A binder for this HEPN domain-containing protein has to cover a helical surface of mixed chemistry: alanines and larger hydrocarbon side chains, interspersed with arginines, a glutamate and other polar groups. The problem is to exclude water from the greasy parts without leaving the polar ones short of partners.

Target sequence: MKESEDAFAHGHLGNSVNRSYYAMFTAARALLALKEKDSSKHSGVIALFNQYIVKVGLLPREFSKFLRDAKRLRENSDYGDFVEITKEDAQVQLEDAKKFVEEAGKTLQKMIENPQ

The starting minibinder has 63 residues and meets the target with two helices joined by a loop.

Starting sequence: MSEETRRRIYQKHLGKILETLVQALNAESSRDGRRAAERMDRVLRALAEDLRRGQEEEEAAAQ

Predicted structure:
């Protein structure tokens, strides 16, 4: 009983970190589309995001860190039968994702209104 | 392609992009998160197609 509940709870936290990553990754792809940039690889999207969004000042530097940390934690969740995802980890990722998506949405609107 | 035409194309897709971001953030499962990502992929492909079509039309008109 207890082991089954712990495994179920761990699965929920893994789903949460995956969801948070996809939200941020999806937002990064949307921003890059307005720069006419894309990549078929997650690492390529992250590199382009840093180069064309963060380094040019459209979003704060910590957003590159948010995306990299989220990818690492998602990878641990996918391969991490041996790595426990804590509630704290999942909550931090969710907070990062909310901030990321909110600011990305504002930036998308600004980029369209004031093209550069 | 003119900046005004590009802006119009971006504006055409902006609402769906924003809606899909909200969907991704509010997903309750990995499956729902994957669906939101797949939807965004389709939206961004449609955007890219519109940009390509607009550029081709301007190039054709210039010939």

All structures and changes in binding here come from computation, not measurement. Each variant makes one swap in the baseline, the best design so far.

## Variant 1: Gly33Gln

Binder Gly33, in the second helix, only grazes target Tyr22. Glutamine here is expected to help, and the variant becomes the baseline. Gln33 lies against target Asn18, Arg19 and Tyr22, while binder Ala27, Arg34 and Ala37 give up their packing on that patch. The long side chain probably covers surface that glycine cannot reach, and may also steady the helix.

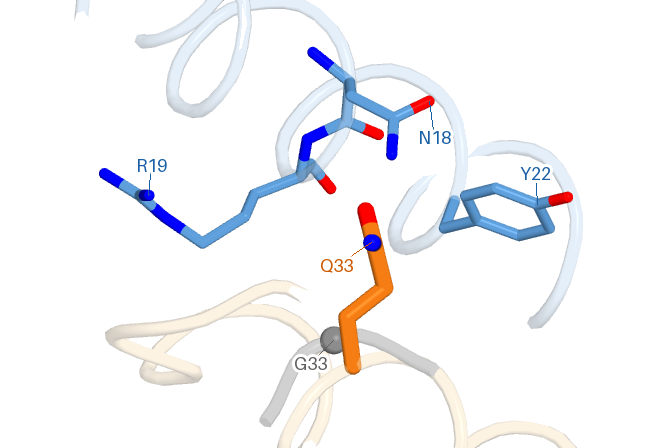
Gly33Gln, with the old residue in gray, the new one in orange and target Asn18, Arg19 and Tyr22 in blue. Dashes in these pictures mark polar contacts in a single prediction; the text goes by what most predictions agree on, which may be fewer bonds.

## Variant 2: Leu44Phe

Further along the second helix, binder Leu44 rests on target Arg29, Ala30 and Ala33. With phenylalanine, computed binding goes down sharply. No reliable pose emerges, so it is only a guess that the ring is too bulky for this spot.

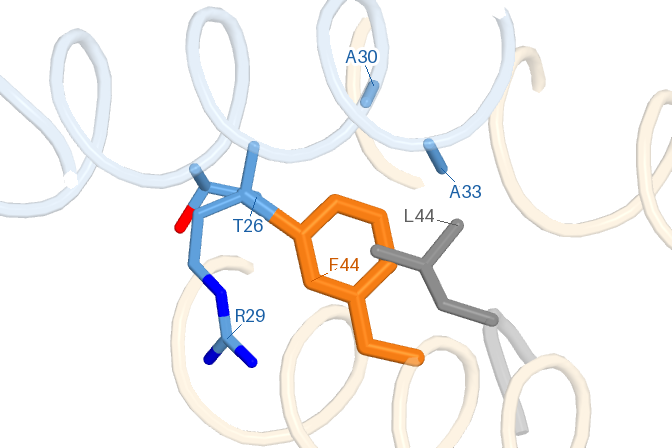
Leu44Phe beside target Thr26, Arg29, Ala30 and Ala33.

## Variant 3: Gln33His

Binder Gln33 contacts target Asn18, Arg19 and Tyr22. The histidine variant is predicted to bind more weakly. His33 keeps target Asn18 and Tyr22 but loses Arg19, perhaps because a rigid ring follows this surface less well than a flexible chain.

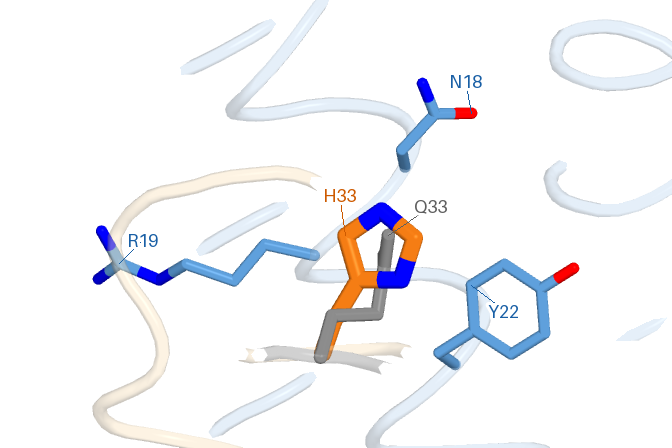
Gln33His with target Asn18, Arg19 and Tyr22.

## Variant 4: Ala37Ser

Binder Ala37, in the second helix, makes only glancing contact with target Thr26. The modelled interface improves with serine, and the swap is carried forward. Ser37 just brushes target Tyr22 and Thr26, while binder Leu18 picks up packing against target Gln109. A small hydroxyl may suit these polar neighbours, but the local contacts do not clearly explain the gain.

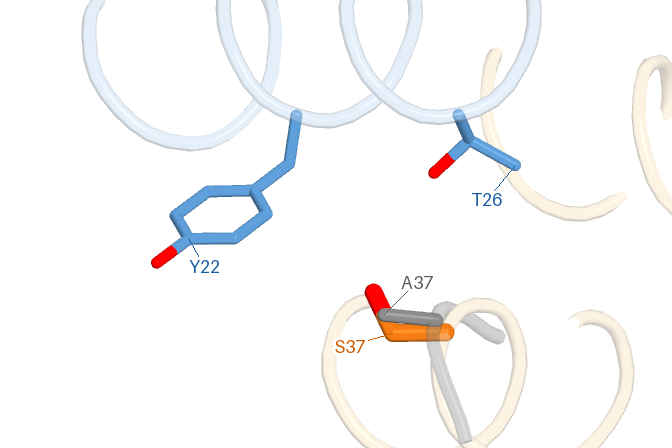
Ala37Ser near target Tyr22 and Thr26.

## Variant 5: Ala27Ser

In the binder's loop, Ala27 hydrogen-bonds through its backbone to target Arg19. Serine leaves computed binding about level, so the baseline keeps alanine. That bond disappears, but binder Leu25 gains one to target Arg19, and binder Gln33 one to the backbone of target Asn15. Other contacts are lost, including the bond from binder Tyr10 to target Glu36, so gains and losses plausibly cancel.

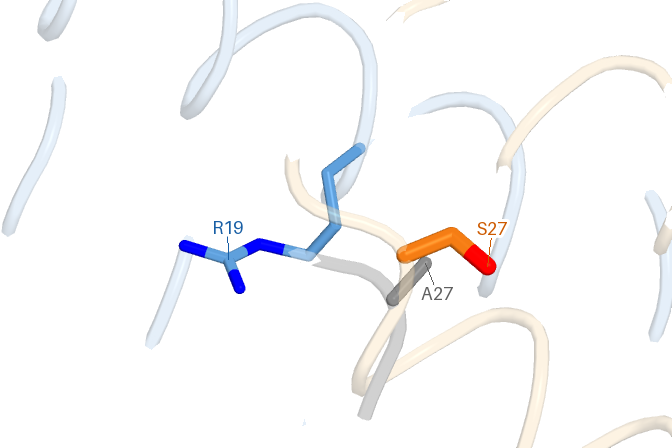
Ala27Ser next to target Arg19.

## Variant 6: Leu18Ser

Binder Leu18, in the first helix, sits against target Gly105 and Gln109. Serine is predicted to destabilize the complex severely. It finds no lasting contact, and binder Leu44 also loses target Ala33. The target's glycine likely leaves a hollow that leucine fills and a short polar side chain cannot.

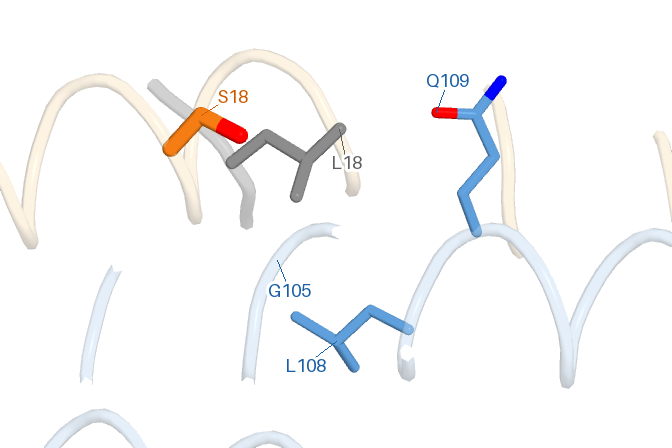
Leu18Ser with target Gly105, Leu108 and Gln109.

## Variant 7: Leu21His

One turn on, binder Leu21 covers target Thr26 and Ala27. Histidine is expected to hurt badly. The complex cannot be modelled with confidence, leaving no new contacts to inspect. Burying a polar ring in these largely nonpolar surroundings is one plausible cost.

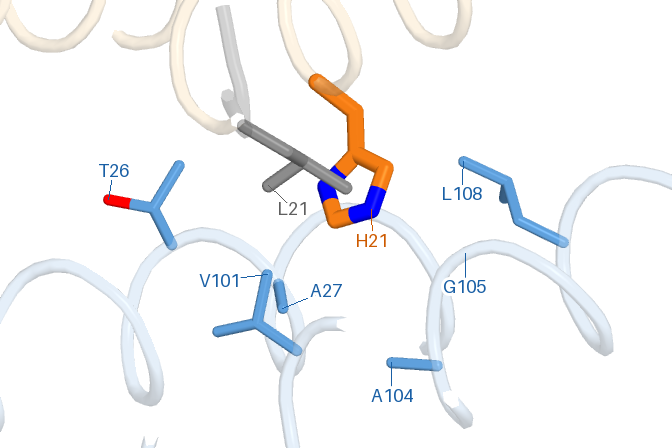
Leu21His among target Thr26, Ala27, Val101, Ala104, Gly105 and Leu108.

## Variant 8: Leu44Lys

Lysine replaces binder Leu44, which touches target Arg29, Ala30 and Ala33. The modelled interface deteriorates greatly. Lys44 leaves that patch for a salt bridge with target Asp38, and packing by binder Leu18 and Ala24 is reduced. The charge pair apparently cannot repay the lost fit, even with new backbone hydrogen bonds to target Tyr22.

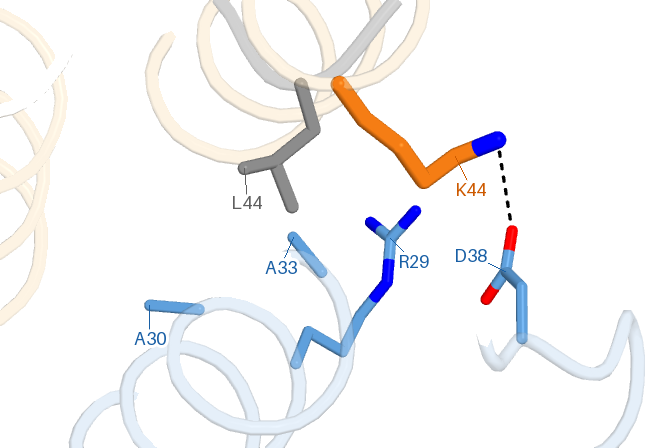
Leu44Lys with target Arg29, Ala30, Ala33 and Asp38.

## Variant 9: Ala27Gln

Binder Ala27, whose backbone bonds to target Arg19, becomes glutamine. This variant is predicted to bind far more weakly. Gln27 keeps the bond and adds packing against the same arginine, so the contacts do not account for the drop. The loop may have trouble accommodating a long side chain.

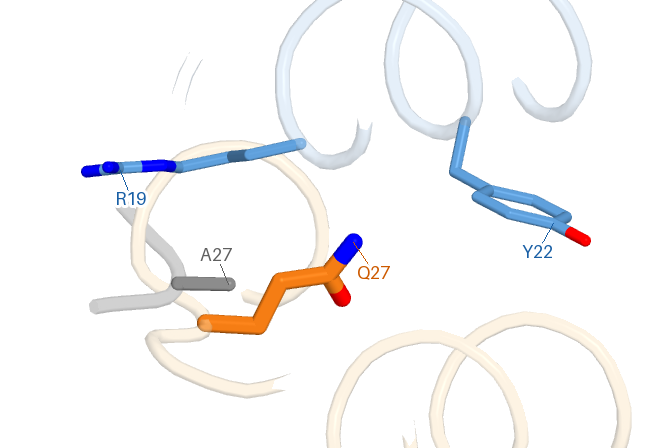
Ala27Gln beside target Arg19 and Tyr22.

## Variant 10: Leu14Asp

In the first helix, binder Leu14 leans on target Ile112. Computed binding falls steeply with aspartate. Asp14 still touches the isoleucine, but binder Tyr10 loses its bond to target Glu36, and binder Ala24 parts from target Ala23. The likely penalty is stripping water from a carboxylate to press it against hydrocarbon.

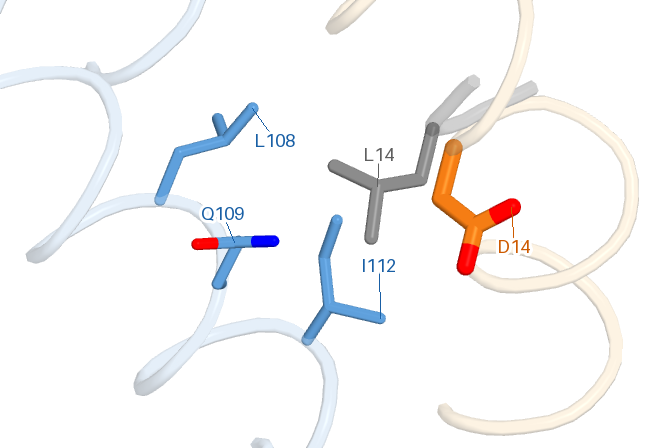
Leu14Asp with target Leu108, Gln109 and Ile112.

## Variant 11: Gln33Gly

Binder Gln33, now resting on target Arg19 and Tyr22, returns to glycine. The swap is expected to hurt a great deal. Gly33 holds no stable contact, although binder Ser30 regains a hydrogen bond to target Asn15. As in variant 1, glutamine seems to supply useful coverage, helix stability or both.

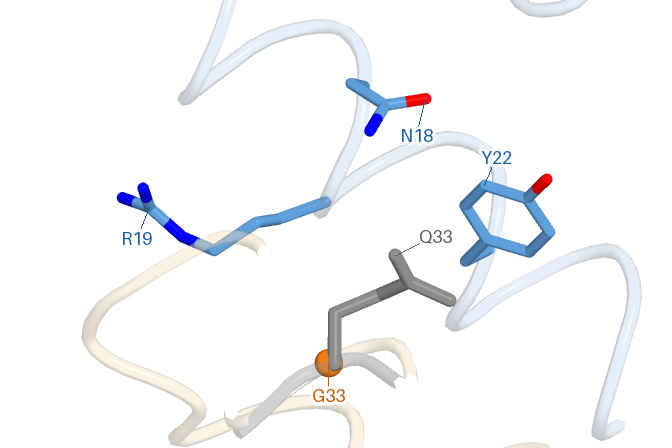
Gln33Gly near target Asn18, Arg19 and Tyr22.

## Variant 12: Glu28Leu

Binder Glu28, in the loop, scarcely reaches target Arg19. Leucine is predicted to destabilize the complex strongly. Leu28 meets target Ser20, Ala23, Leu94 and Ala97, and this added packing does not explain the result. Reaching that patch may strain the loop or shift the binder, and losing a negative charge near the arginine may also matter.

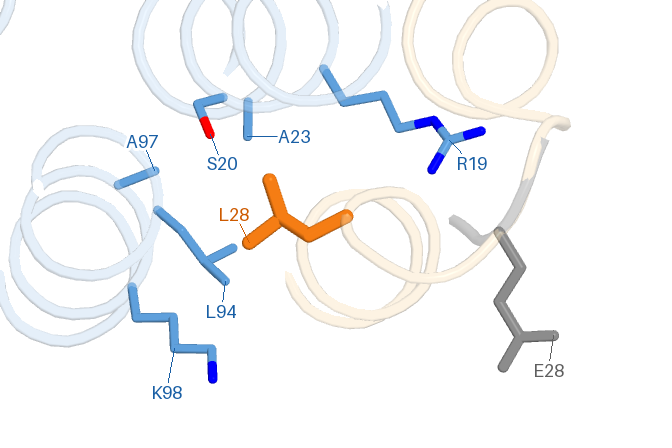
Glu28Leu, with the old binder laid onto the new pose, among target Arg19, Ser20, Ala23, Leu94, Ala97 and Lys98.

## Variant 13: Gln33Val

Valine takes the place of binder Gln33 against target Arg19 and Tyr22. The modelled interface deteriorates substantially. Val33 touches both residues too, and only the contact between binder Leu25 and target Ala97 is lost. Simply touching this patch appears insufficient: valine lacks glutamine's reach and amide, and its branching near the backbone is less favourable in a helix.

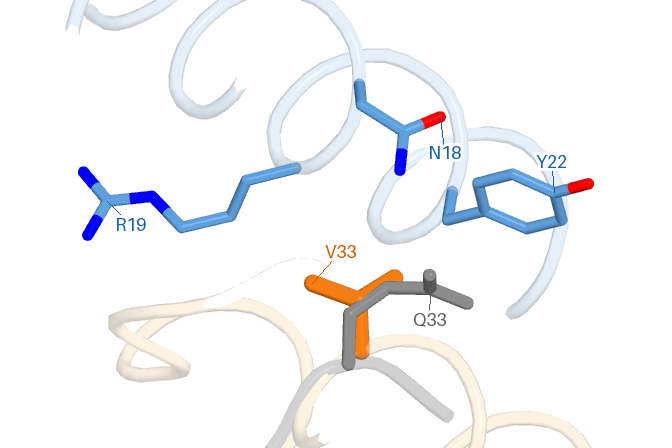
Gln33Val with target Asn18, Arg19 and Tyr22.

## Variant 14: Tyr10Lys

Binder Tyr10, in the first helix, lies against target Leu34 and Ile112 and hydrogen-bonds to the target's Leu34 backbone and Glu36. The lysine variant is predicted to bind more tightly and becomes the baseline. Lys10 preserves the packing and the backbone bond while forming a salt bridge with target Glu36, and binder Leu14 gains target Gln109. Lysine's hydrocarbon stem probably stands in for the ring while its tip adds a complementary charge.

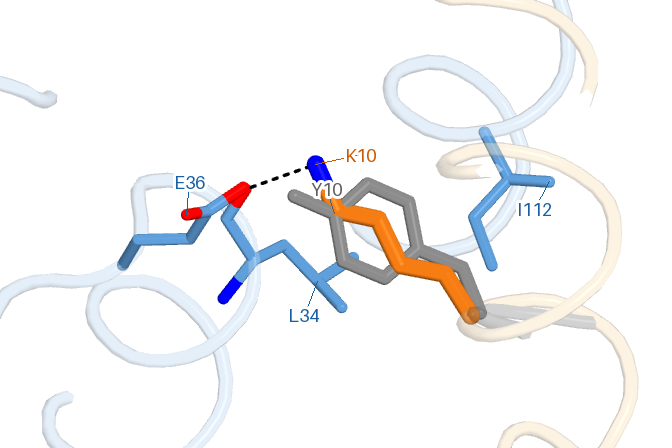
Tyr10Lys beside target Leu34, Glu36 and Ile112.

## Variant 15: Ser29Pro

Binder Ser29, in the loop, has marginal contact with target Arg19. With proline, computed binding goes down. Pro29 has no consistent partner, binder Leu18 loses target Gln109, and binder Leu25 gains target Ala23. A more constrained loop may alter how the first helix sits.

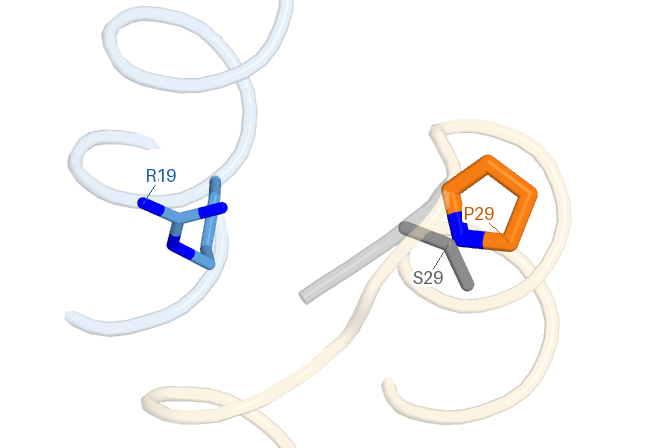
Ser29Pro near target Arg19.

## Variant 16: Ser37Pro

Binder Ser37 skims target Tyr22 and Thr26. Proline is expected to hurt, so serine stays. Pro37 presses against target Tyr22, but binder Gln33 loses that tyrosine and binder Met40 loses target Ala30. Lacking a backbone NH, proline probably distorts the second helix.

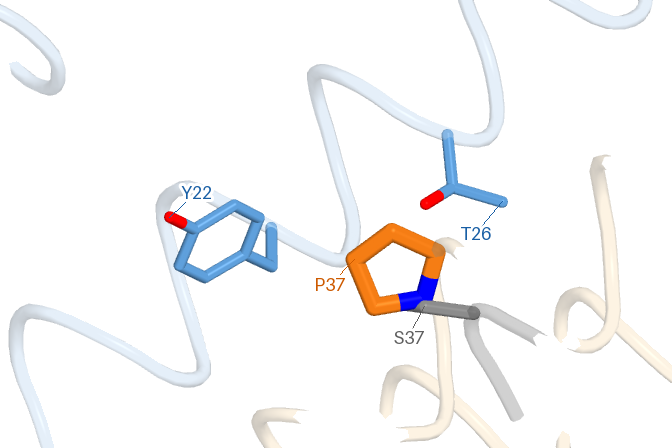
Ser37Pro with target Tyr22 and Thr26.

## The resulting design

The best design carries Gly33Gln, Ala37Ser and Tyr10Lys. It is predicted to bind far more tightly than the start, and its interface is modelled with confidence.

Final sequence: MSEETRRRIKQKHLGKILETLVQALNAESSRDQRRASERMDRVLRALAEDLRRGQEEEEAAAQ

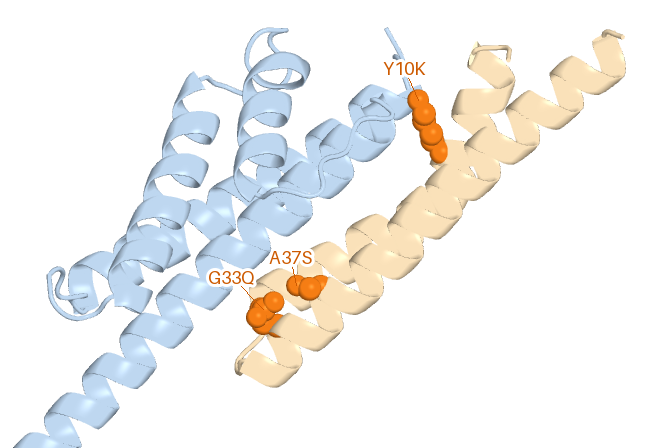
The final complex, with the target in pale blue, the binder in pale orange and the side chains that differ from the start as orange spheres.

## What this target wants

The predictions favor an aliphatic core: binder Leu14 on target Ile112, Leu18 over target Gly105 and Gln109, Leu21 on target Thr26 and Ala27, and Leu44 on target Arg29, Ala30 and Ala33. Binder Ala24, Leu25 and Met40 extend this surface, though no variant tests them.

Around that core, they favor long polar side chains that also pack: lysine at binder position 10, paired with target Glu36, and glutamine at binder position 33, across target Arg19 and Tyr22. Salt bridges from binder Arg6 to target Glu36 and from binder Asp41 to target Arg29 are present but untested. Small residues suit two other binder positions, with serine preferred at 37 and alanine or serine accepted at 27.

The predictions disfavor polar or charged replacements for the binder's core leucines, phenylalanine at 44, glycine, valine or histidine at 33, glutamine at 27, leucine at 28, and proline at 29 or 37. Extra contacts alone are a poor guide: a new salt bridge accompanies better computed binding at binder position 10, where the packing survives, and much worse at 44, where it is lost.